# Editing a minibinder against the UPF0235 protein EYO01_00635

The target was the UPF0235 protein EYO01_00635 from Phycisphaerales.

Target sequence: MKTIERTCNGVKIIVKVVPNASRDEISGMIGDRLKVRVKSAPESGKANKAVCELIAGVLHLNVRQVTICSGNTNQIKTVEIKDISVTTVAEKLGLK

Starting binder: MTKEELLRLEDALDDFQYAVYMAFVRYLNGKGAAEKVKNNPTWQEILAKHDEAVAIIERLIKEVEQQ

Predicted starting complex, target first:
């Protein structure tokens, strides 16, 4: 079971989103999922945008490289990150 | 307590908060329910208490990490 999977253009990550949090932060792993806290409410795509911006910031990437490819209305989301390796993502997120 | 146990407790607090939010949204029913929940004083109290509880757990995690 892998939290981070290689794709042809980069990687995919399974995240658990905690909306309505006191601040935006990446909180580490819970099971096989990366926990991501965002201040935004879950409705109207606000949380999705906050998640992409937070991940891009932590990885020092452009936000256009970070997209939600499934789970748009679900706490558990699959995030695709373009033009980055599994190793780099794992290192920058402290996953090994 | 271990770090893993503390992380699971924190996650349970997060799941509780999410479930409460969704219950309020369902109870208020209709358009604008999310905005009405945002301004509900009981919900705001729950947010504050959740924040306090998470902060305690985060402090305990740091203590365990320093052992």

All structures and binding outcomes described here were computed, and none was measured.

## 1. Edits at positions 10, 15, 21 and 34

The first candidate carried E10A+D15Y+Y21R+A34Q. Binder E10 and D15 had formed salt bridges with target R37 and K16, respectively. Binder Y21 had lain against target N20, P42 and E43, and A34 against target E43.

Predicted binding fell sharply, so the starting design remained the baseline. No reliable complex emerged, possibly because two salt-bridging acids were removed at once.

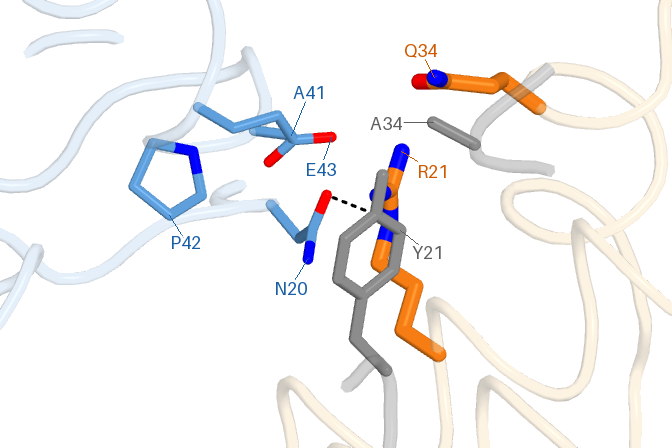
Y21R+A34Q near target N20, P42 and E43, with old side chains gray, new ones orange and target residues blue. The close-ups each come from a single predicted structure, whose polar contacts are dashed; the text counts only contacts that most of the models share.

## 2. Edits at positions 21, 25, 51 and 57

Y21F+V25Y+D51Y+I57V removed the hydroxyl of Y21, which had hydrogen-bonded to target E43. Binder V25 had grazed target E43, D51 had grazed target S22, and I57 had lacked a steady partner.

This form was predicted to outperform the baseline and replaced it. F21 still packed against target N20 and P42. On helix 3, Y51 hydrogen-bonded to the backbone of target N20 and A21 and rested on A21 and S22, while binder Q17 bonded to the backbone of target P19. Fuller engagement of this target loop probably helped, though no edit was isolated.

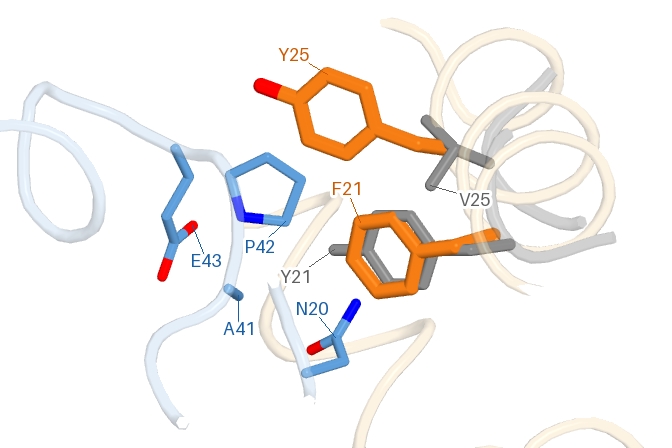
Y21F+V25Y near target N20, P42 and E43.

## 3. Edits at positions 38, 51, 54 and 58

K38V+Y51F+V54P+E58R altered the new tyrosine, along with K38, which had brushed target A41, the noncontacting V54, and E58, which had paired with target R23.

With these edits, the complex was expected to be far less stable, and it could not be reliably modelled. Proline may have distorted helix 3, and R58 may have repelled target R23.

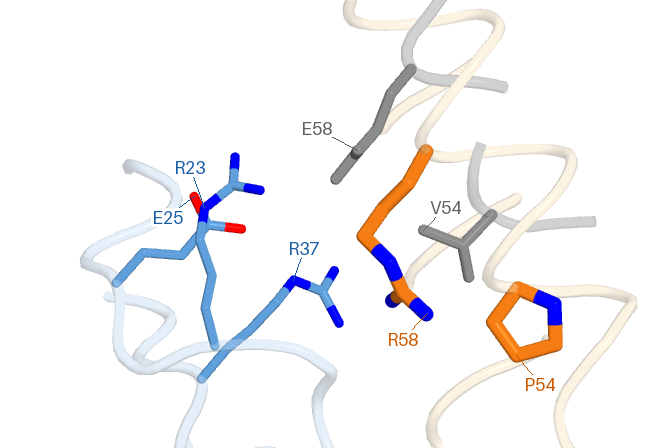
E58R+V54P with target R23, E25 and R37.

## 4. Edits at positions 47 and 51

L47A+Y51F shortened a leucine that had grazed target N20 and removed the hydroxyl from Y51, the backbone partner of target N20 and A21.

Predicted binding stayed about the same, and the baseline was kept. A47 made no steady contact. F51 still rested on target A21 and S22, but the backbone hydrogen bonds from binder positions 51 and 17 disappeared. The ring therefore seemed to matter more than its hydroxyl.

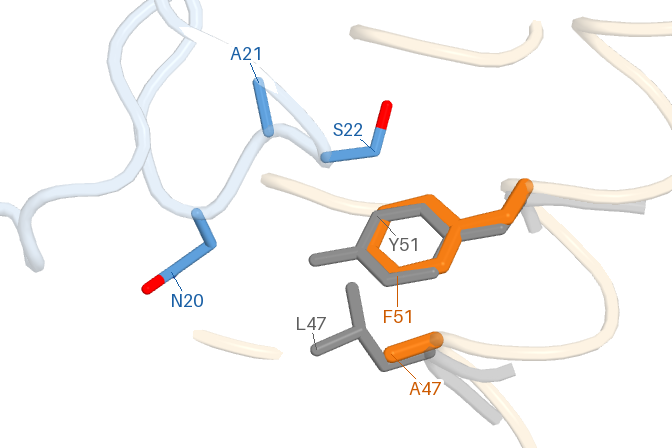
Y51F+L47A near target N20, A21 and S22.

## 5. Edits at positions 10, 14, 17 and 34

Before E10D+D14S+Q17M+A34N, binder E10 had paired with target R37, and D14 with target K35 and R37. Q17 had bonded to target P19, and A34 had touched target E43.

The candidate performed far worse than the baseline in the predictions. D10 bridged both basic residues and N34 bonded to target E43, but M17 lost contact, and S14 traded two salt bridges for a hydrogen bond to target K35. The gains apparently could not offset the losses.

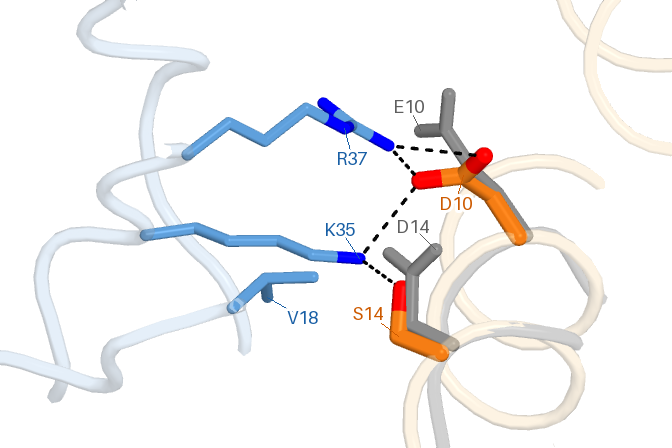
D14S+E10D near target V18, K35 and R37.

## 6. Edits at positions 18, 21, 34 and 38

Y18R+F21M+A34S+K38D replaced two rings: Y18 had lain against target P19 and Q75, and F21 against target N20 and P42. Binder A34 had touched target E43, and K38 had brushed target A41.

The resulting complex was predicted to be much less stable, and no dependable arrangement was found. Aromatic rings stack well on proline, so losing both was a plausible cause.

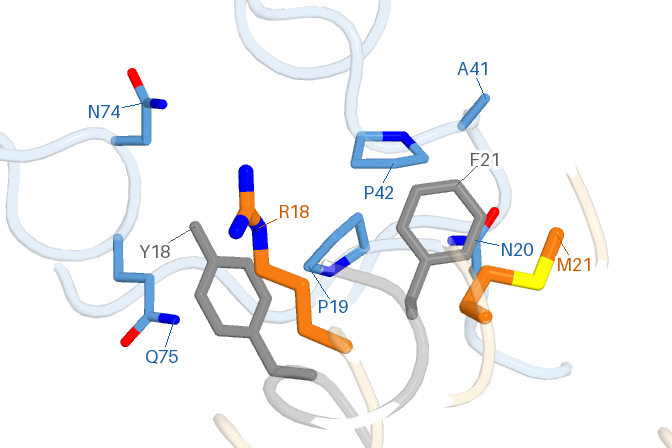
Y18R+F21M near target P19, N20, P42 and Q75.

## 7. Edits at positions 21, 43, 51 and 58

F21Y+W43Y+Y51F+E58D changed three aromatic residues around target N20 and shortened the acid paired with target R23.

Modelled binding went down. Y21 regained its hydrogen bond to target E43, but Y43 only grazed target N20, F51 lost its backbone bonds, and D58 lost its salt bridge. Since Y51F had been tolerated in candidate 4, the shorter side chains at 43 and 58 were likelier causes, though Y21 may have contributed.

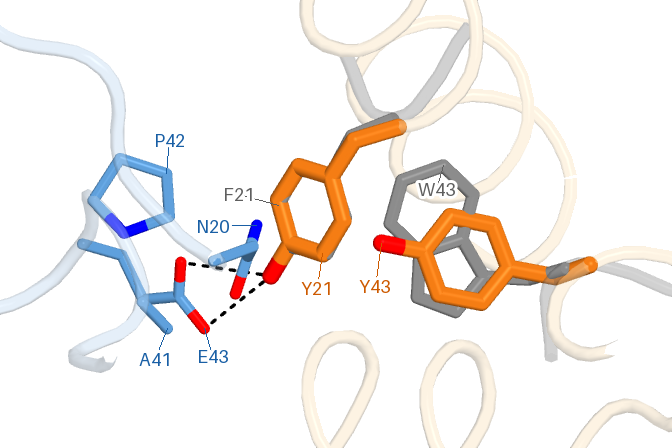
F21Y+W43Y near target N20, P42 and E43.

## 8. Edits at positions 33 and 38

A33S+K38L lay in helix 2, where A33 had made no steady contact and K38 had brushed target A41.

This form was predicted to bind better and became the baseline. S33 only grazed target E43, and L38 target N20 and A41. However, binder Q17 gained a hydrogen bond to target N20, and Y18 reached target P42, suggesting an indirect benefit through the seating of helix 1.

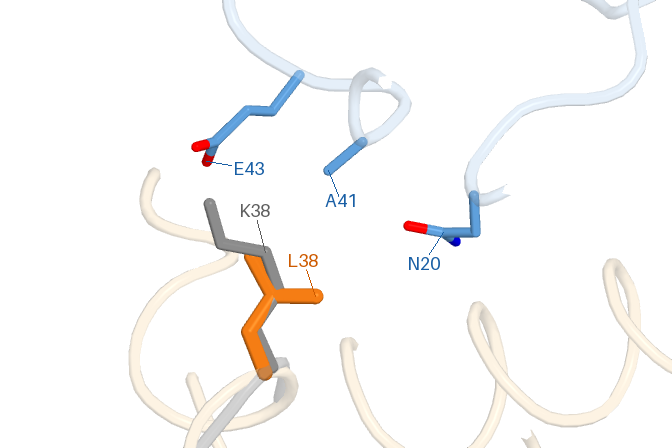
K38L near target N20, A41 and E43.

## 9. Edits at positions 10, 11, 15 and 21

E10S+D11E+D15F+F21M changed three acids that had together bridged target K16, K35 and R37, plus the ring against target N20 and P42.

With these edits, a far less stable complex was expected. The binder could not be placed reliably, probably reflecting the combined loss of charge pairing and aromatic packing.

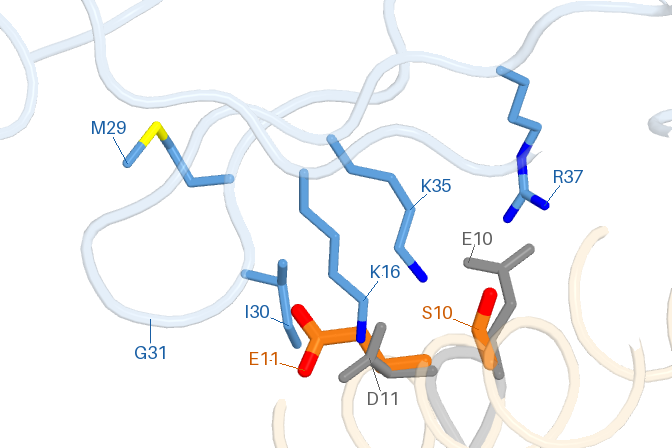
D11E+E10S, laid onto the baseline's pose, near target K16, I30, K35 and R37.

## 10. Edits at positions 22, 32, 38 and 58

M22N+G32D+L38M+E58S changed three residues in light contact with the target's A41–S44 loop, together with E58, which now paired with target R23 and R37.

Computed binding declined. N22 and D32 made no steady contact, M38 behaved like the leucine, and S58 merely grazed target R23. Binder E10 also switched from target R37 to K35, and A34 lost a backbone bond to target E43. Disrupted charge pairing was one likely contributor.

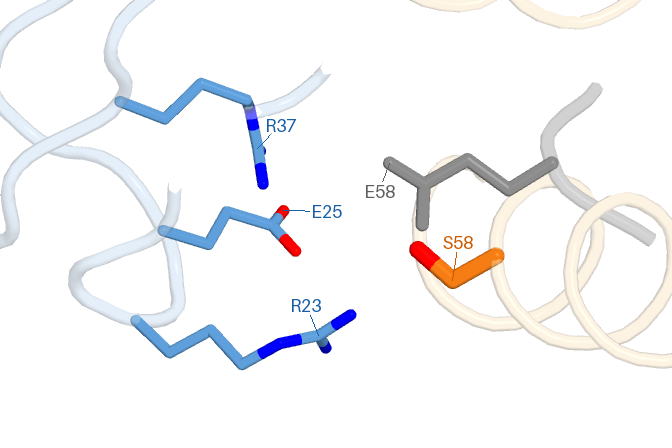
E58S near target R23, E25 and R37.

## 11. Edits at positions 7, 8, 10 and 38

Before L7M+R8Y+E10D+L38Q, binder L7 and R8 had brushed target I30, E10 had packed and paired with target R37, and L38 had grazed target N20 and A41.

The candidate was predicted to perform worse than the baseline. M7 stayed peripheral, Y8 lost contact, D10 bridged target K35 and R37, and Q38 bonded to target N20. Losses elsewhere may have outweighed these gains: binder Y18 left target P42, and Y51 lost its bond to target A21.

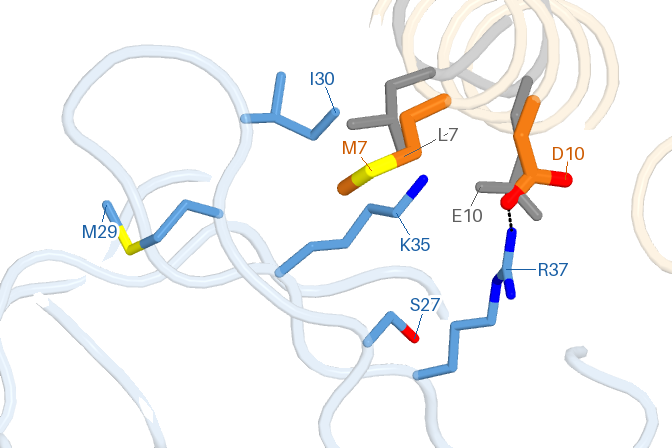
E10D+L7M near target I30, K35 and R37.

## 12. Edits at positions 7, 15, 25 and 33

L7S+D15S+Y25H+S33P replaced an acid paired with target K16. Binder L7 had brushed target M29 and I30, while Y25 and S33 had brushed target E43.

The edited complex was expected to be less stable. S7 and H25 lost contact, P33 remained marginal, and S15 hydrogen-bonded to target K16. A neutral hydroxyl was probably a poor substitute for the charge.

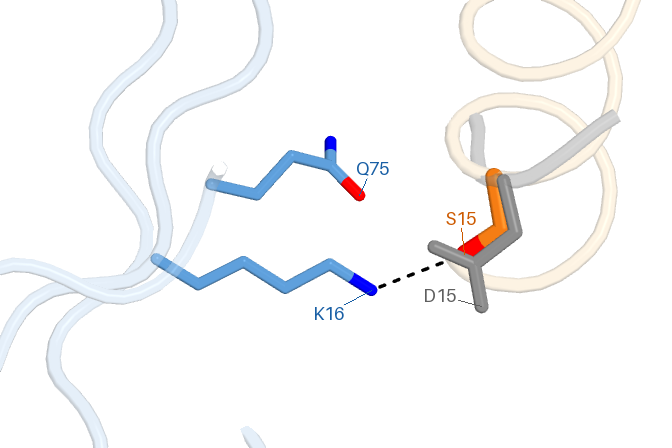
D15S near target K16 and Q75.

## 13. Edits at positions 11, 14, 17 and 34

D11E+D14F+Q17H+A34V altered D11, paired with target K16 and K35, and D14, paired with target K35 and R37. Binder Q17 had bonded to target P19 and N20, and the A34 backbone to target E43.

Predicted binding dropped steeply, leaving no trustworthy structure. A bulky, uncharged ring between two basic target residues was a plausible cause.

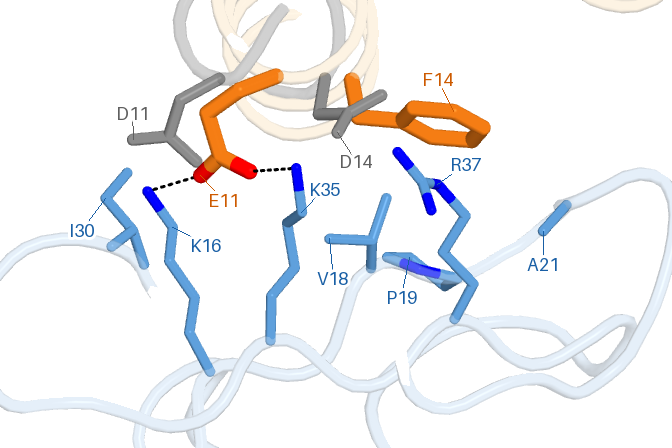
D11E+D14F near target K16, V18, K35 and R37.

## 14. Edits at positions 14 and 18

D14Y+Y18W enlarged two helix 1 residues. D14 had rested on target V18 while bridging K35 and R37, and binder Y18 had fitted against target P19, P42 and Q75.

This form fared far worse than the baseline in the predictions and found no reliable placement. That fitted a need for aspartate at 14, as in candidates 5 and 13, although tryptophan might also have crowded its site.

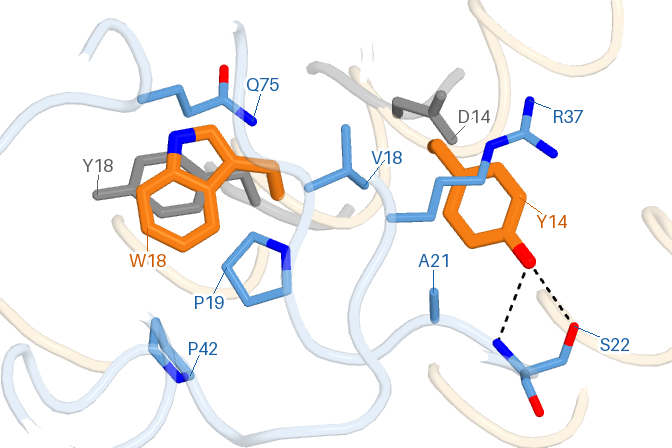
D14Y+Y18W near target V18, P19, R37, P42 and Q75.

## 15. Edits at positions 10, 15, 17 and 21

E10K+D15Y+Q17N+F21Y replaced acids paired with target R37 and K16, the glutamine bonded to target P19 and N20, and the ring against target N20 and P42.

With these edits, the complex was predicted to be much less stable. K10 paired with target E25 but sat near the like charges of target R23 and R37. Y15 lost contact, N17 only grazed target N20, and Y21 kept its packing. Repulsion and lost polar contacts probably combined.

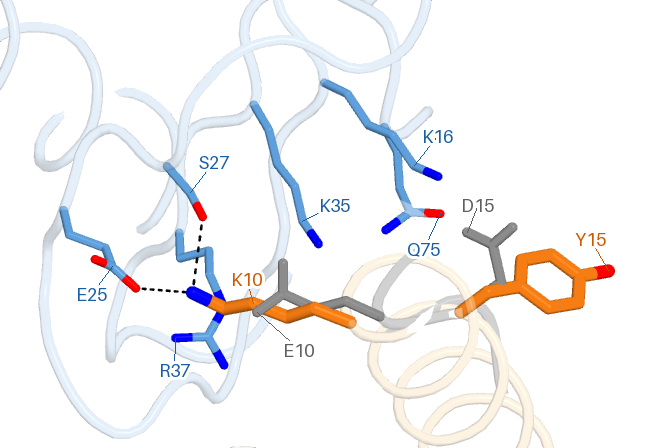
E10K+D15Y near target K16, E25 and R37.

## 16. Edits at positions 7, 10, 15 and 47

L7Y+E10F+D15E+L47K again changed the partners of target R37 and K16. Binder L7 had grazed target M29 and I30, and L47 target N20.

Modelled binding weakened. Y7 and K47 stayed marginal and E15 kept its salt bridge, but F10 could only pack against target R37. The missing charge may have mattered, as may the loss of both indirect gains of candidate 8.

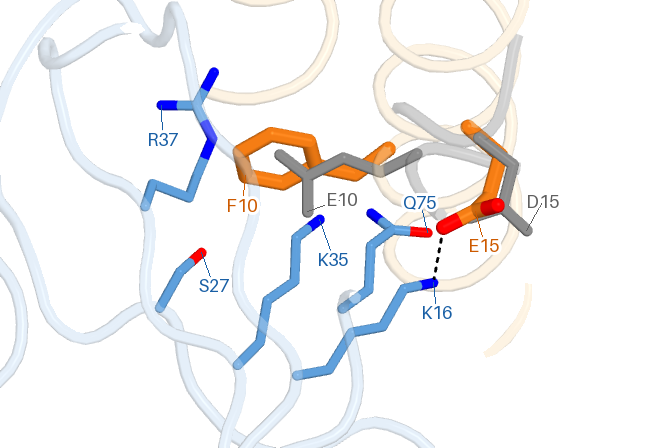
E10F+D15E near target K16, K35 and R37.

## 17. Edits at positions 21 and 32

F21R+G32K placed positive charges where F21 had covered target N20 and P42 and G32 had brushed target E43 and S44.

This form was predicted to perform far below the baseline. R21 touched target P42 and paired with target E43, but K32 made no steady contact, Q17 lost its hydrogen bonds, and Y18 left target P42. A new salt bridge apparently could not replace this network.

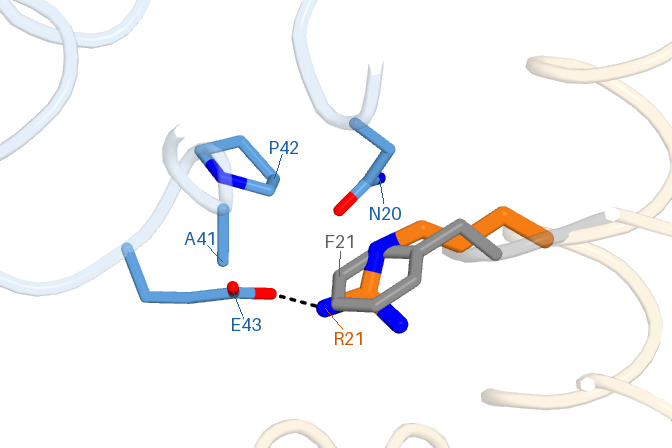
F21R near target N20, P42 and E43.

## 18. Edits at positions 29, 40, 44 and 50

N29G+N40D+Q44R+H50Y changed two loop residues and two in helix 3, none previously in steady contact with the target.

With these edits, the complex was expected to be more stable, and they were kept. Only Y50 reached the target, hydrogen-bonding to its R37. Binder Y25 also packed against target E43, and the G32 backbone bonded to it. Flexibility at G29 may have let that loop settle, but no edit could be credited alone.

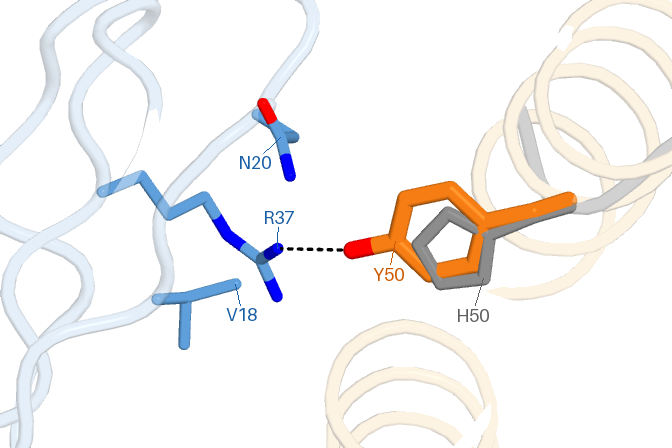
H50Y near target V18, N20 and R37.

## The final design and the target's preferences

Candidate 18 was the best design, predicted to bind far better than the start. It carried Y21F+V25Y+D51Y+I57V, A33S+K38L and N29G+N40D+Q44R+H50Y.

Final binder: MTKEELLRLEDALDDFQYAVFMAFYRYLGGKGSAEKVLNDPTWREILAKYYEAVAIVERLIKEVEQQ

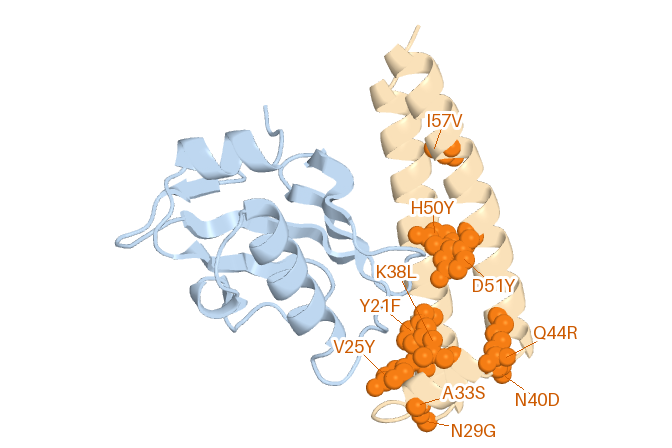
The final complex, with the target pale blue, the binder pale orange and side chains differing from the start as orange spheres.

Because edits came in groups, preferences at single positions remained inferences. The predictions favored acids at binder positions 10, 11, 14 and 15, facing target K16, K35 and R37, and glutamate at 58 to reach target R23. Around the target's P19–S22 loop and P42, they favored binder Q17 for hydrogen bonding and the rings of Y18, F21, W43 and either tyrosine or phenylalanine at 51. They also favored binder L38 beside target A41, Y50 beside target R37, and Y25 with small residues at 32–34, whose backbone held target E43.

The predictions disfavored candidates that removed or reversed the acids, replaced Q17, exchanged the central rings for flexible or charged side chains, or put proline within helix 3.